# Side-chain swaps in an antibody Fv against a Bacteroides KilA-N domain protein

The starting design was an antibody Fv modelled against a KilA-N domain protein from Bacteroides, possibly a single domain of it.

Target sequence: MAELRILDFNGTQVSFVVGGRTVLVCVSELSKSLTKAQQPSRWLATKQAKELIRQISQMKRIQVESLVNVRHGGVINGTWMYAEVAVAYAKWLSPEIGKNCSEGIKEVIGVKTSK

Starting design: VH: DVQLQESGPSLVKPSQTLSLTCSVTGDSITNIGVSWIRKFPGNRLEYMGYVFTQEVIFYNPSLKSRISITRDTSKNQYYLDLNSVTTEDTATYYCANEGYDYWGQGTLVTVSA VL: DIVLTQSPATLSVTPGNSVSLSCRASQSVNNYLHWYQQKSHESPRLLIKYATTRESGIPSRFSGSGSGTDFTLSINSVETEDFGMYFCQQLSLTLYTFGGGTKLEIK

The two are predicted to dock like this:
């Protein structure tokens, strides 16, 4: 059963969808106050992003359409990326956004962060 | 233009599985999310579910033990299976895109002994 | 679950007059509310999306207002083709729900 989780990072709300073993991050929410050059479509067009997505698809045996999804309508609209892809995009934006994305993913799957 | 069309049996016996197909033309279903909605006699509409990805599906909790939504990208089709039907599952079944601006024509399914 | 209560259940109107249809949500749905028209033996037709935005091709006599929990569909100068059922739908949570409908009929 799928679940929508919303976490707040310094006033920026970021949505996560959890279904079975899959976590997706609404990366358009990470970038909504950023420039056009920083939007998901610009990163996805890079050779680095395309190669990463191909590698993740092969290694995890997950189809590309399950790694990056664009949805239109309702509360779950936006650009959604599988967790590992989302972290790469978030790090491309900034170290802070990358850290927040990684911490959010760990929180929604219940992984302890204590030492 | 995107077009959707429901197909399947019009009569199903109680305890059987209702199986419907939503055929999509005008765009790939990898680009279009689809919802299933049904309308009961008496004009009550009920959202049944929505495929977000092949692995992530949002189901109406009241149906979650009986419902399965799948797809076949090579045929550009979505499928609805509703198990263990009763006469209370008699309804007109629709598929619609995620923006709800395109709906199929609907297919009436009657559950009767 | 978010419950949408539509009122009145039936609204009788003479063509040319204006009407307002109410949809009230059991909790805030922000602007995630759509309005539909459904005539007999037809599929629902999207009229208004996100509370106030008229869908392409919908006559300007239809308008939507409201946010949060209290929403209104207005039909200015009702025409004979406007008779039928009207539904609201919320898309604020992942379980989308519909109102019970308002029947608009000729007086």
């Amino acid at each position: 059963m799928a679940e929508l989780r919303i976490l707040d990072f310094n006033g920026t709300q970021v949505s996560f969808v959890v279904g079975g073993r899959t976590v997706l991050v609404c990366v358009s929410e990470l970038s909504k106050s950023l420039t056009k050059a920083q939007q998901p479509s610009r990163w996805l067009a890079t050779k680095q992003a395309k190669e990463l997505i191909r590698q993740i698809s092969q290694m995890k045996r997950i189809q590309v359409e399950s790694l990056v999804n664009v949805r239109h309508g309702g509360v779950i609209n936006g650009t959604w990326m599988y967790a590992e892809v989302a972290v790469a995009y978030a790090k491309w934006l900034s170290p802070e956004i990358g850290k927040n994305c990684s911490e959010g993913i760990k929180e929604v799957i219940g992984v302890k962060t204590s030492k | 233009d995107v077009q959707l069309q429901e197909s399947g049996p019009s009569l199903v016996k109680p305890s059987q599985t209702l199986s419907l197909t939503c055929s999509v033309t005008g765009d790939s279903i990898t680009n279009i999310g689809v919802s299933w909605i049904r309308k009961f006699p008496g004009n009550r509409l009920e959202y049944m579910g929505y495929v977000f990805t092949q692995e992530v599906i949002f189901y109406n909790p009241s149906l979650k033990s009986r419902i399965s939504i799948t797809r076949d990208t090579s045929k550009n089709q979505y499928y609805l299976d509703l198990n263990s039907v009763t006469t209370e599952d008699t309804a007109t079944y629709y598929c619609a895109n995620e923006g709800y601006d395109y709906w199929g024509q609907g297919t009436l399914v009657t559950v009767s002994a | 679950d978010i419950v949408l209560t539509q009122s009145p259940a039936t609204l009788s109107v003479t063509p040319g007059n204006s009407v307002s249809l109410s949809c009230r949500a059991s909790q805030s749905v922000n602007n995630y509310l759509h309005w539909y028209q459904q005539k007999s033996h037809e599929s629902p037709r999207l009229l208004i999306k996100y509370a106030t935005t008229r869908e392409s091709g919908i006559p300007s006599r239809f308008s939507g207002s409201g946010s949060g929990t209290d929403f209104t569909l207005s039909i200015n100068s009702v025409e004979t083709e406007d008779f039928g059922m009207y539904f609201c739908q919320q898309l604020s949570l992942t379980l989308y729900t519909f109102g019970g409908g308002t029947k608009l009929e000729i007086k």

HC and LC mark binder residues of the heavy and light chains, numbered sequentially along each chain; unprefixed residues belong to the target. All structures and binding outcomes here were computed, not measured.

The Fv sat with CDR-H2 against the target's strands, where HC F52 lay among V17, L24, R71, I76 and W80, flanked by HC V56 and HC F58. HC E98 met R71 and H72, while the light chain lay along the loop at G74 and V75. Each mutant was made from the running best and compared with it.

## 1. HC T30→R

HC T30, in CDR-H1, only grazed E65 and R71. With arginine there, predicted affinity was essentially unchanged, and the swap was not kept. The arginine formed a salt bridge with E65, but HC Y50 lost its hydrogen bond to R71, so gain and loss may have cancelled.

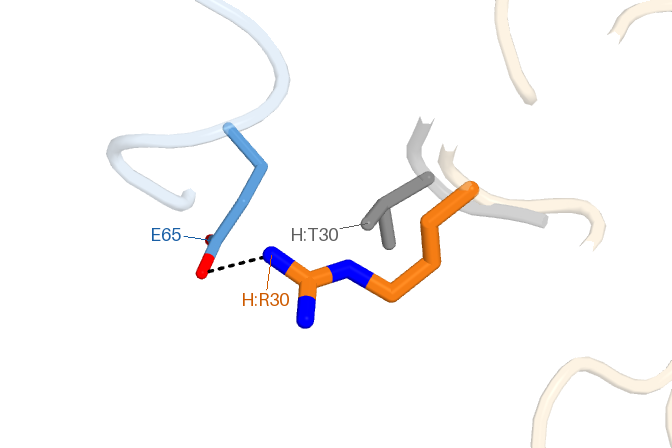
HC T30→R beside E65, with the old side chain in gray, the new one in orange and target residues in blue. Dashes in these pictures mark polar contacts in a single prediction; some don't hold up in repeat predictions, and the text doesn't count them.

## 2. LC Y32→P

LC Y32, in CDR-L1, rested against G74 and V75. Proline was predicted to weaken binding greatly and was dropped. No reliable pose emerged, but proline lacks tyrosine's reach and may also have distorted the binder's loop.

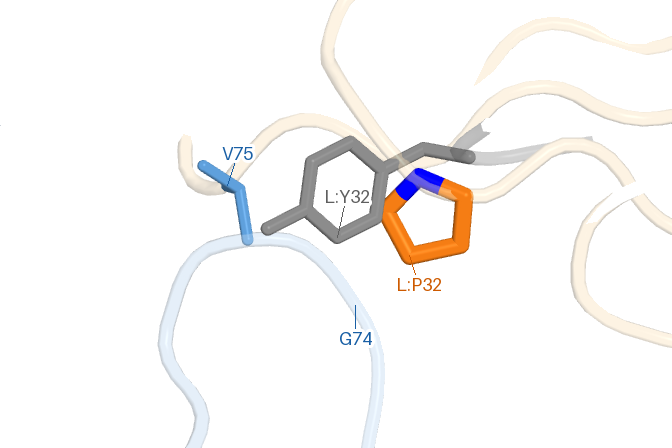
LC Y32→P near G74 and V75, with the mutant laid onto the earlier design's pose.

## 3. LC S92→N

LC S92, in CDR-L3, brushed V75. Predicted affinity was far lower with asparagine, and serine stayed. The mutant could not be placed confidently, and so slight an original contact does not explain the loss.

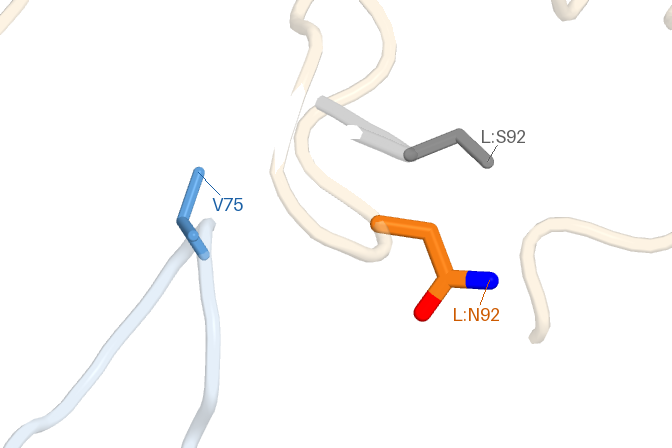
LC S92→N near V75.

## 4. HC E98→L

HC E98, in CDR-H3, lay against R71 and H72 and hydrogen-bonded to the H72 backbone. The leucine mutant had much lower predicted affinity and was discarded. Its pose was uncertain, though leucine can neither make that hydrogen bond nor complement the positive charge of R71.

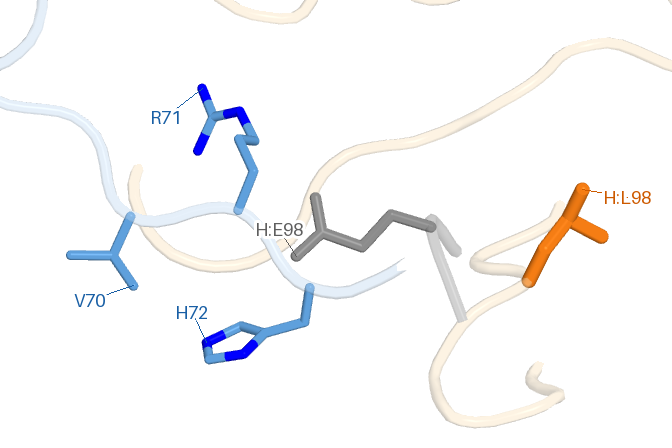
HC E98→L near V70, R71 and H72, with the mutant laid onto the earlier design's pose.

## 5. HC G33→Y

HC G33, in CDR-H1, had no consistent contact with the target. Tyrosine was predicted to strengthen binding, and this mutant became the running best. The new side chain lay against R71, while the hydrogen bond from HC Y50 to R71 disappeared. Aromatic rings pair well with arginine, and this one probably filled space that glycine had left empty.

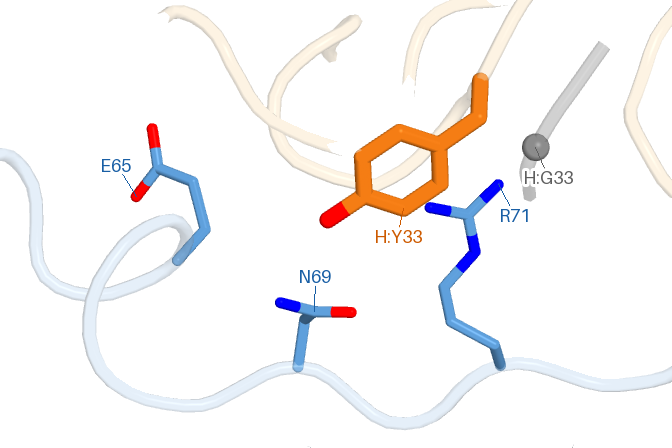
HC G33→Y with E65, N69 and R71.

## 6. HC F52→I

HC F52 contacted V17, L24, R71, I76 and W80, and its backbone hydrogen-bonded to R71. Isoleucine left predicted affinity far lower and was not retained. The backbone bond survived, but the packing vanished, and HC F58 lost V17. New contacts from HC Q54 to Q63 and HC E55 to I62 did not compensate. The shorter, branched side chain apparently could not fill this largely hydrophobic site.

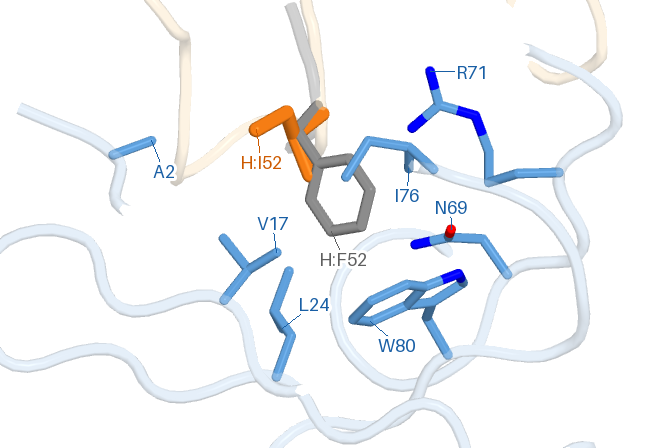
HC F52→I among V17, L24, R71, I76 and W80.

## 7. LC Y50→K and LC Y96→W

In the running best, LC Y50 of CDR-L2 lightly touched H72 to G74, and LC Y96 of CDR-L3 skimmed G73 to I76. Together the swaps were predicted to weaken binding sharply, and neither was kept. Lysine only grazed N77, and tryptophan found no stable contact. HC Y33 gained a hydrogen bond to N69, but HC F52 lost L24 and LC L91 lost its backbone hydrogen bond with V75. The fit along the loop seemed disturbed, though neither swap could be blamed alone.

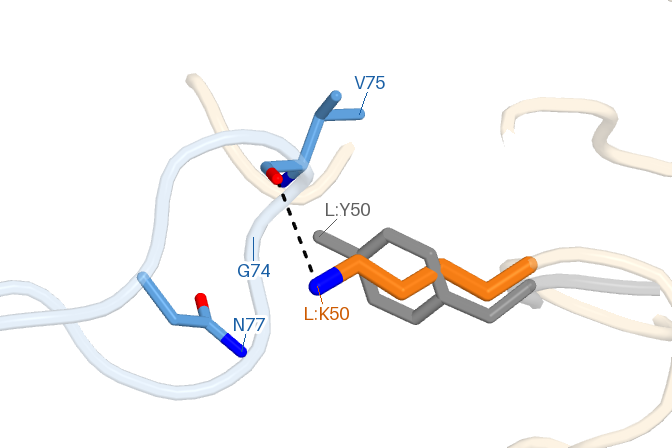
LC Y50→K near G74, V75 and N77, with the old binder laid onto the new pose.

## 8. HC F58→I

HC F58, in CDR-H2, covered A2, E3 and V17. Predicted affinity was much lower with isoleucine, so phenylalanine remained. No dependable pose was obtained; plausibly, a broad ring was needed to span the target's N-terminus and V17.

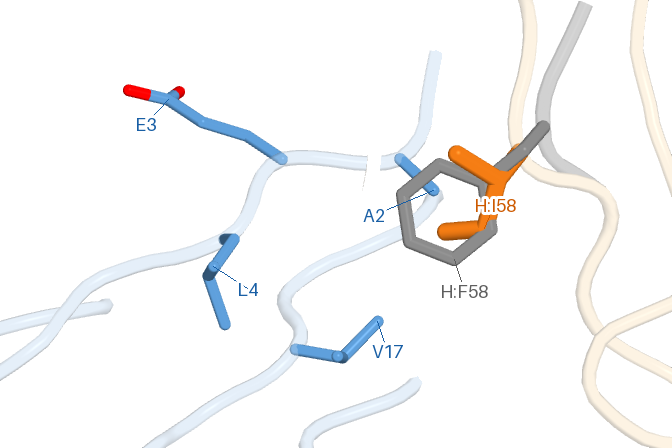
HC F58→I with A2, E3, L4 and V17.

## 9. HC Q54→P

HC Q54, in CDR-H2, made glancing contact with Q63 and S66. Predicted affinity was higher with proline, which entered the running best. It sat against E65 in the target's helix, while HC Y33 gained packing against E65 and hydrogen bonds to E65 and N69. Proline may have stiffened CDR-H2 in a shape suited to the helix.

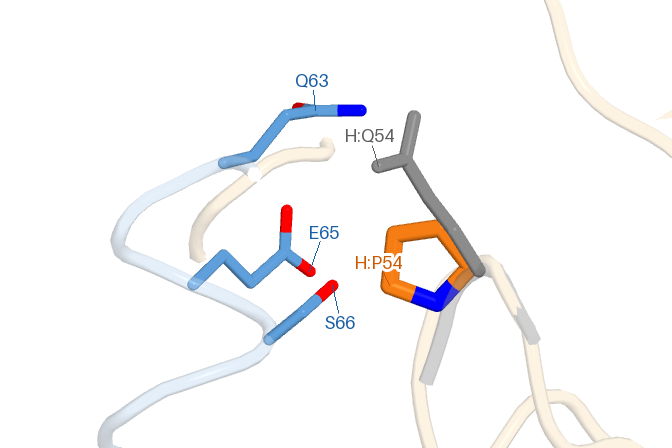
HC Q54→P beside Q63, E65 and S66.

## 10. LC Y32→N and LC Y96→W

LC Y32 now leaned on G74, and LC Y96 brushed G73, V75 and I76. The double mutant was set aside with far lower predicted affinity. Tryptophan pressed against V75, but asparagine made no lasting contact. HC Y50 lost I76, and the backbone hydrogen bonds from HC V51 to R71 and LC L91 to V75 disappeared. Both mutants carrying LC W96 lost the V75 bond, hinting at crowding, but that swap was never tested alone and the missing LC Y32 ring may also have mattered.

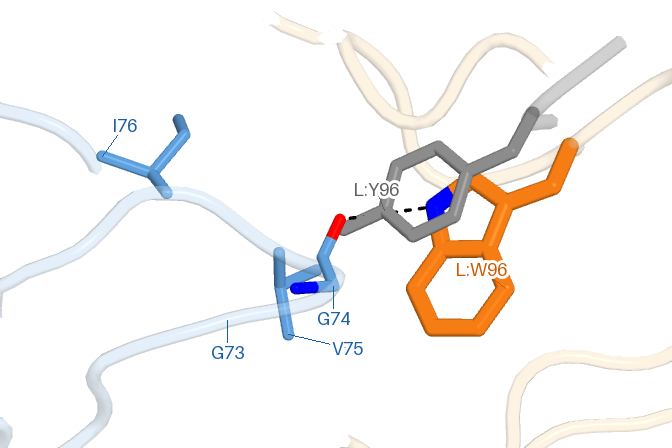
LC Y96→W beside G73, G74, V75 and I76.

## 11. HC E55→Y

HC E55, in CDR-H2, hydrogen-bonded to S66. Tyrosine was predicted to weaken binding severely and was not adopted. The modelled pose was unreliable, but a bulky ring may have been unable to reproduce the carboxylate's bond to the helix.

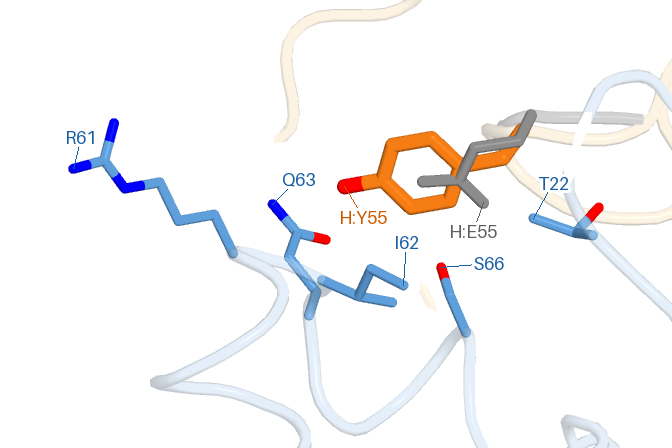
HC E55→Y near T22, R61, I62, Q63 and S66.

## 12. HC V56→I and HC I57→A

In CDR-H2, HC V56 lay against G19 and T22, while HC I57 scarcely reached A2. The pair gave higher predicted affinity, and both swaps joined the running best. HC I56 reached V17 as well as G19 and T22, and HC A57 remained marginal. HC P54 gained S66, although HC Y33 lost its contact with E65 and its bond to N69. Fuller hydrophobic packing on the strands was a plausible cause, but the two swaps were not separated.

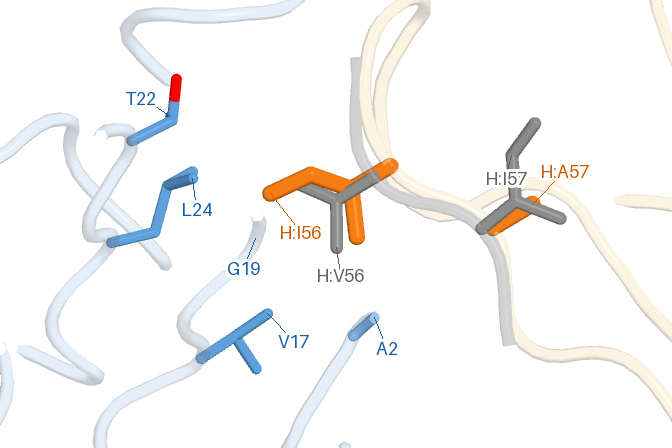
HC V56→I and HC I57→A with A2, V17, G19, T22 and L24.

## 13. HC F52→L

HC F52 still occupied the site formed by V17, L24, R71, I76 and W80. With leucine, predicted affinity was far lower, and the running best stood. Leucine kept the backbone bond and most of the packing but missed W80. HC T53 lost S66, HC Y33 regained N69, and the LC Y50 hydrogen bond moved from the G74 backbone to that of G73. Taken with the isoleucine mutant, this suggested that the site needed the ring's size and shape as well as hydrophobicity.

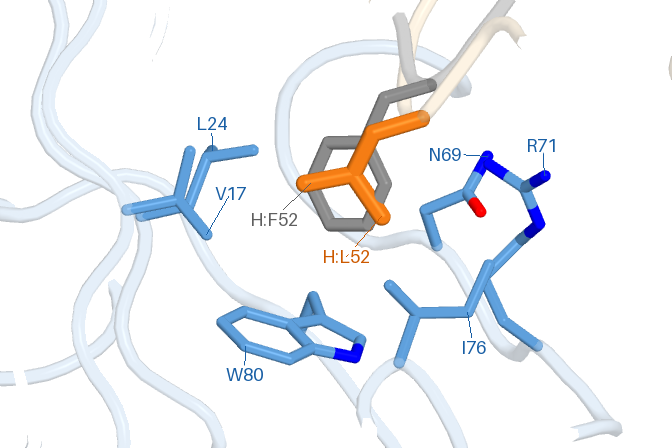
HC F52→L among V17, L24, R71, I76 and W80.

## 14. HC Y50→R

HC Y50, in CDR-H2, rested on I76. Arginine was predicted to weaken binding considerably and was rejected. It gave up I76 and placed a positive charge near R71; HC F58 also lost E3, while LC Y32 gained V75. Charge repulsion and lost packing were the likely causes.

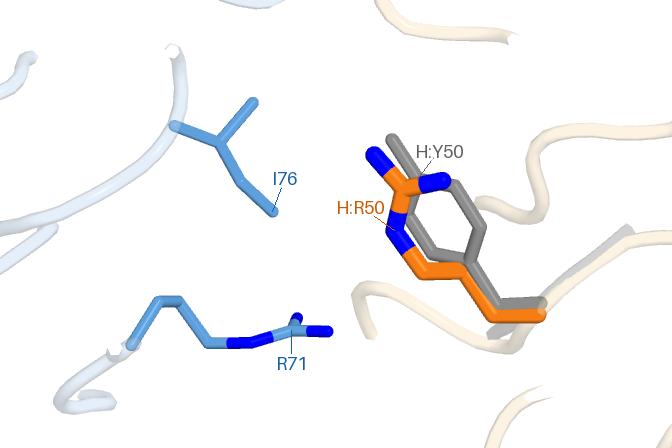
HC Y50→R with R71 and I76.

## 15. LC Y96→F

LC Y96 lightly touched the loop from G73 to I76. Phenylalanine made little difference to predicted affinity and was not carried forward. Its ring settled against I76, and the tyrosine hydroxyl appeared dispensable.

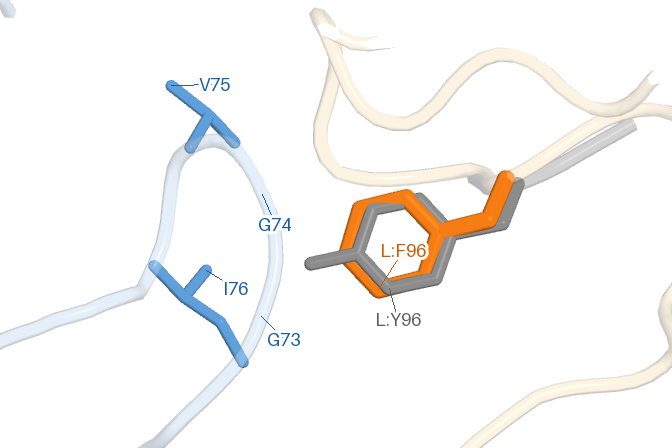
LC Y96→F beside G73, G74, V75 and I76.

## The final design and the target's preferences

The best design overall was mutant 12, carrying HC G33→Y, HC Q54→P, HC V56→I and HC I57→A. Its modelled interface was confident, and its predicted affinity was far higher than the starting design's.

Final design: VH: DVQLQESGPSLVKPSQTLSLTCSVTGDSITNIYVSWIRKFPGNRLEYMGYVFTPEIAFYNPSLKSRISITRDTSKNQYYLDLNSVTTEDTATYYCANEGYDYWGQGTLVTVSA VL: DIVLTQSPATLSVTPGNSVSLSCRASQSVNNYLHWYQQKSHESPRLLIKYATTRESGIPSRFSGSGSGTDFTLSINSVETEDFGMYFCQQLSLTLYTFGGGTKLEIK

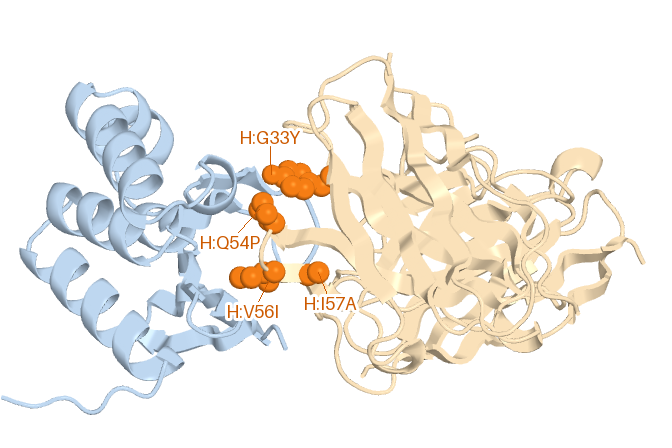
The final complex, with the target in pale blue, the binder in pale orange and side chains differing from the start as orange spheres.

On the target's strands, the predictions favored phenylalanine at HC 52 and HC 58, with isoleucine at HC 56 when paired with alanine at HC 57. Around R71 they favored tyrosines at HC 33 and HC 50 and glutamate at HC 98, which formed a salt bridge with it in the final model. At the helix they favored proline at HC 54 and a hydrogen-bonding glutamate at HC 55. Along the G74 and V75 loop, they favored keeping LC Y32, LC S92 and the LC L91 backbone bond, with tyrosine or phenylalanine at LC 96.

The predictions argued against aliphatic replacements for the CDR-H2 phenylalanines, positive charge beside R71, hydrophobic or aromatic substitutes for the two glutamates and, more tentatively, tryptophan at LC 96.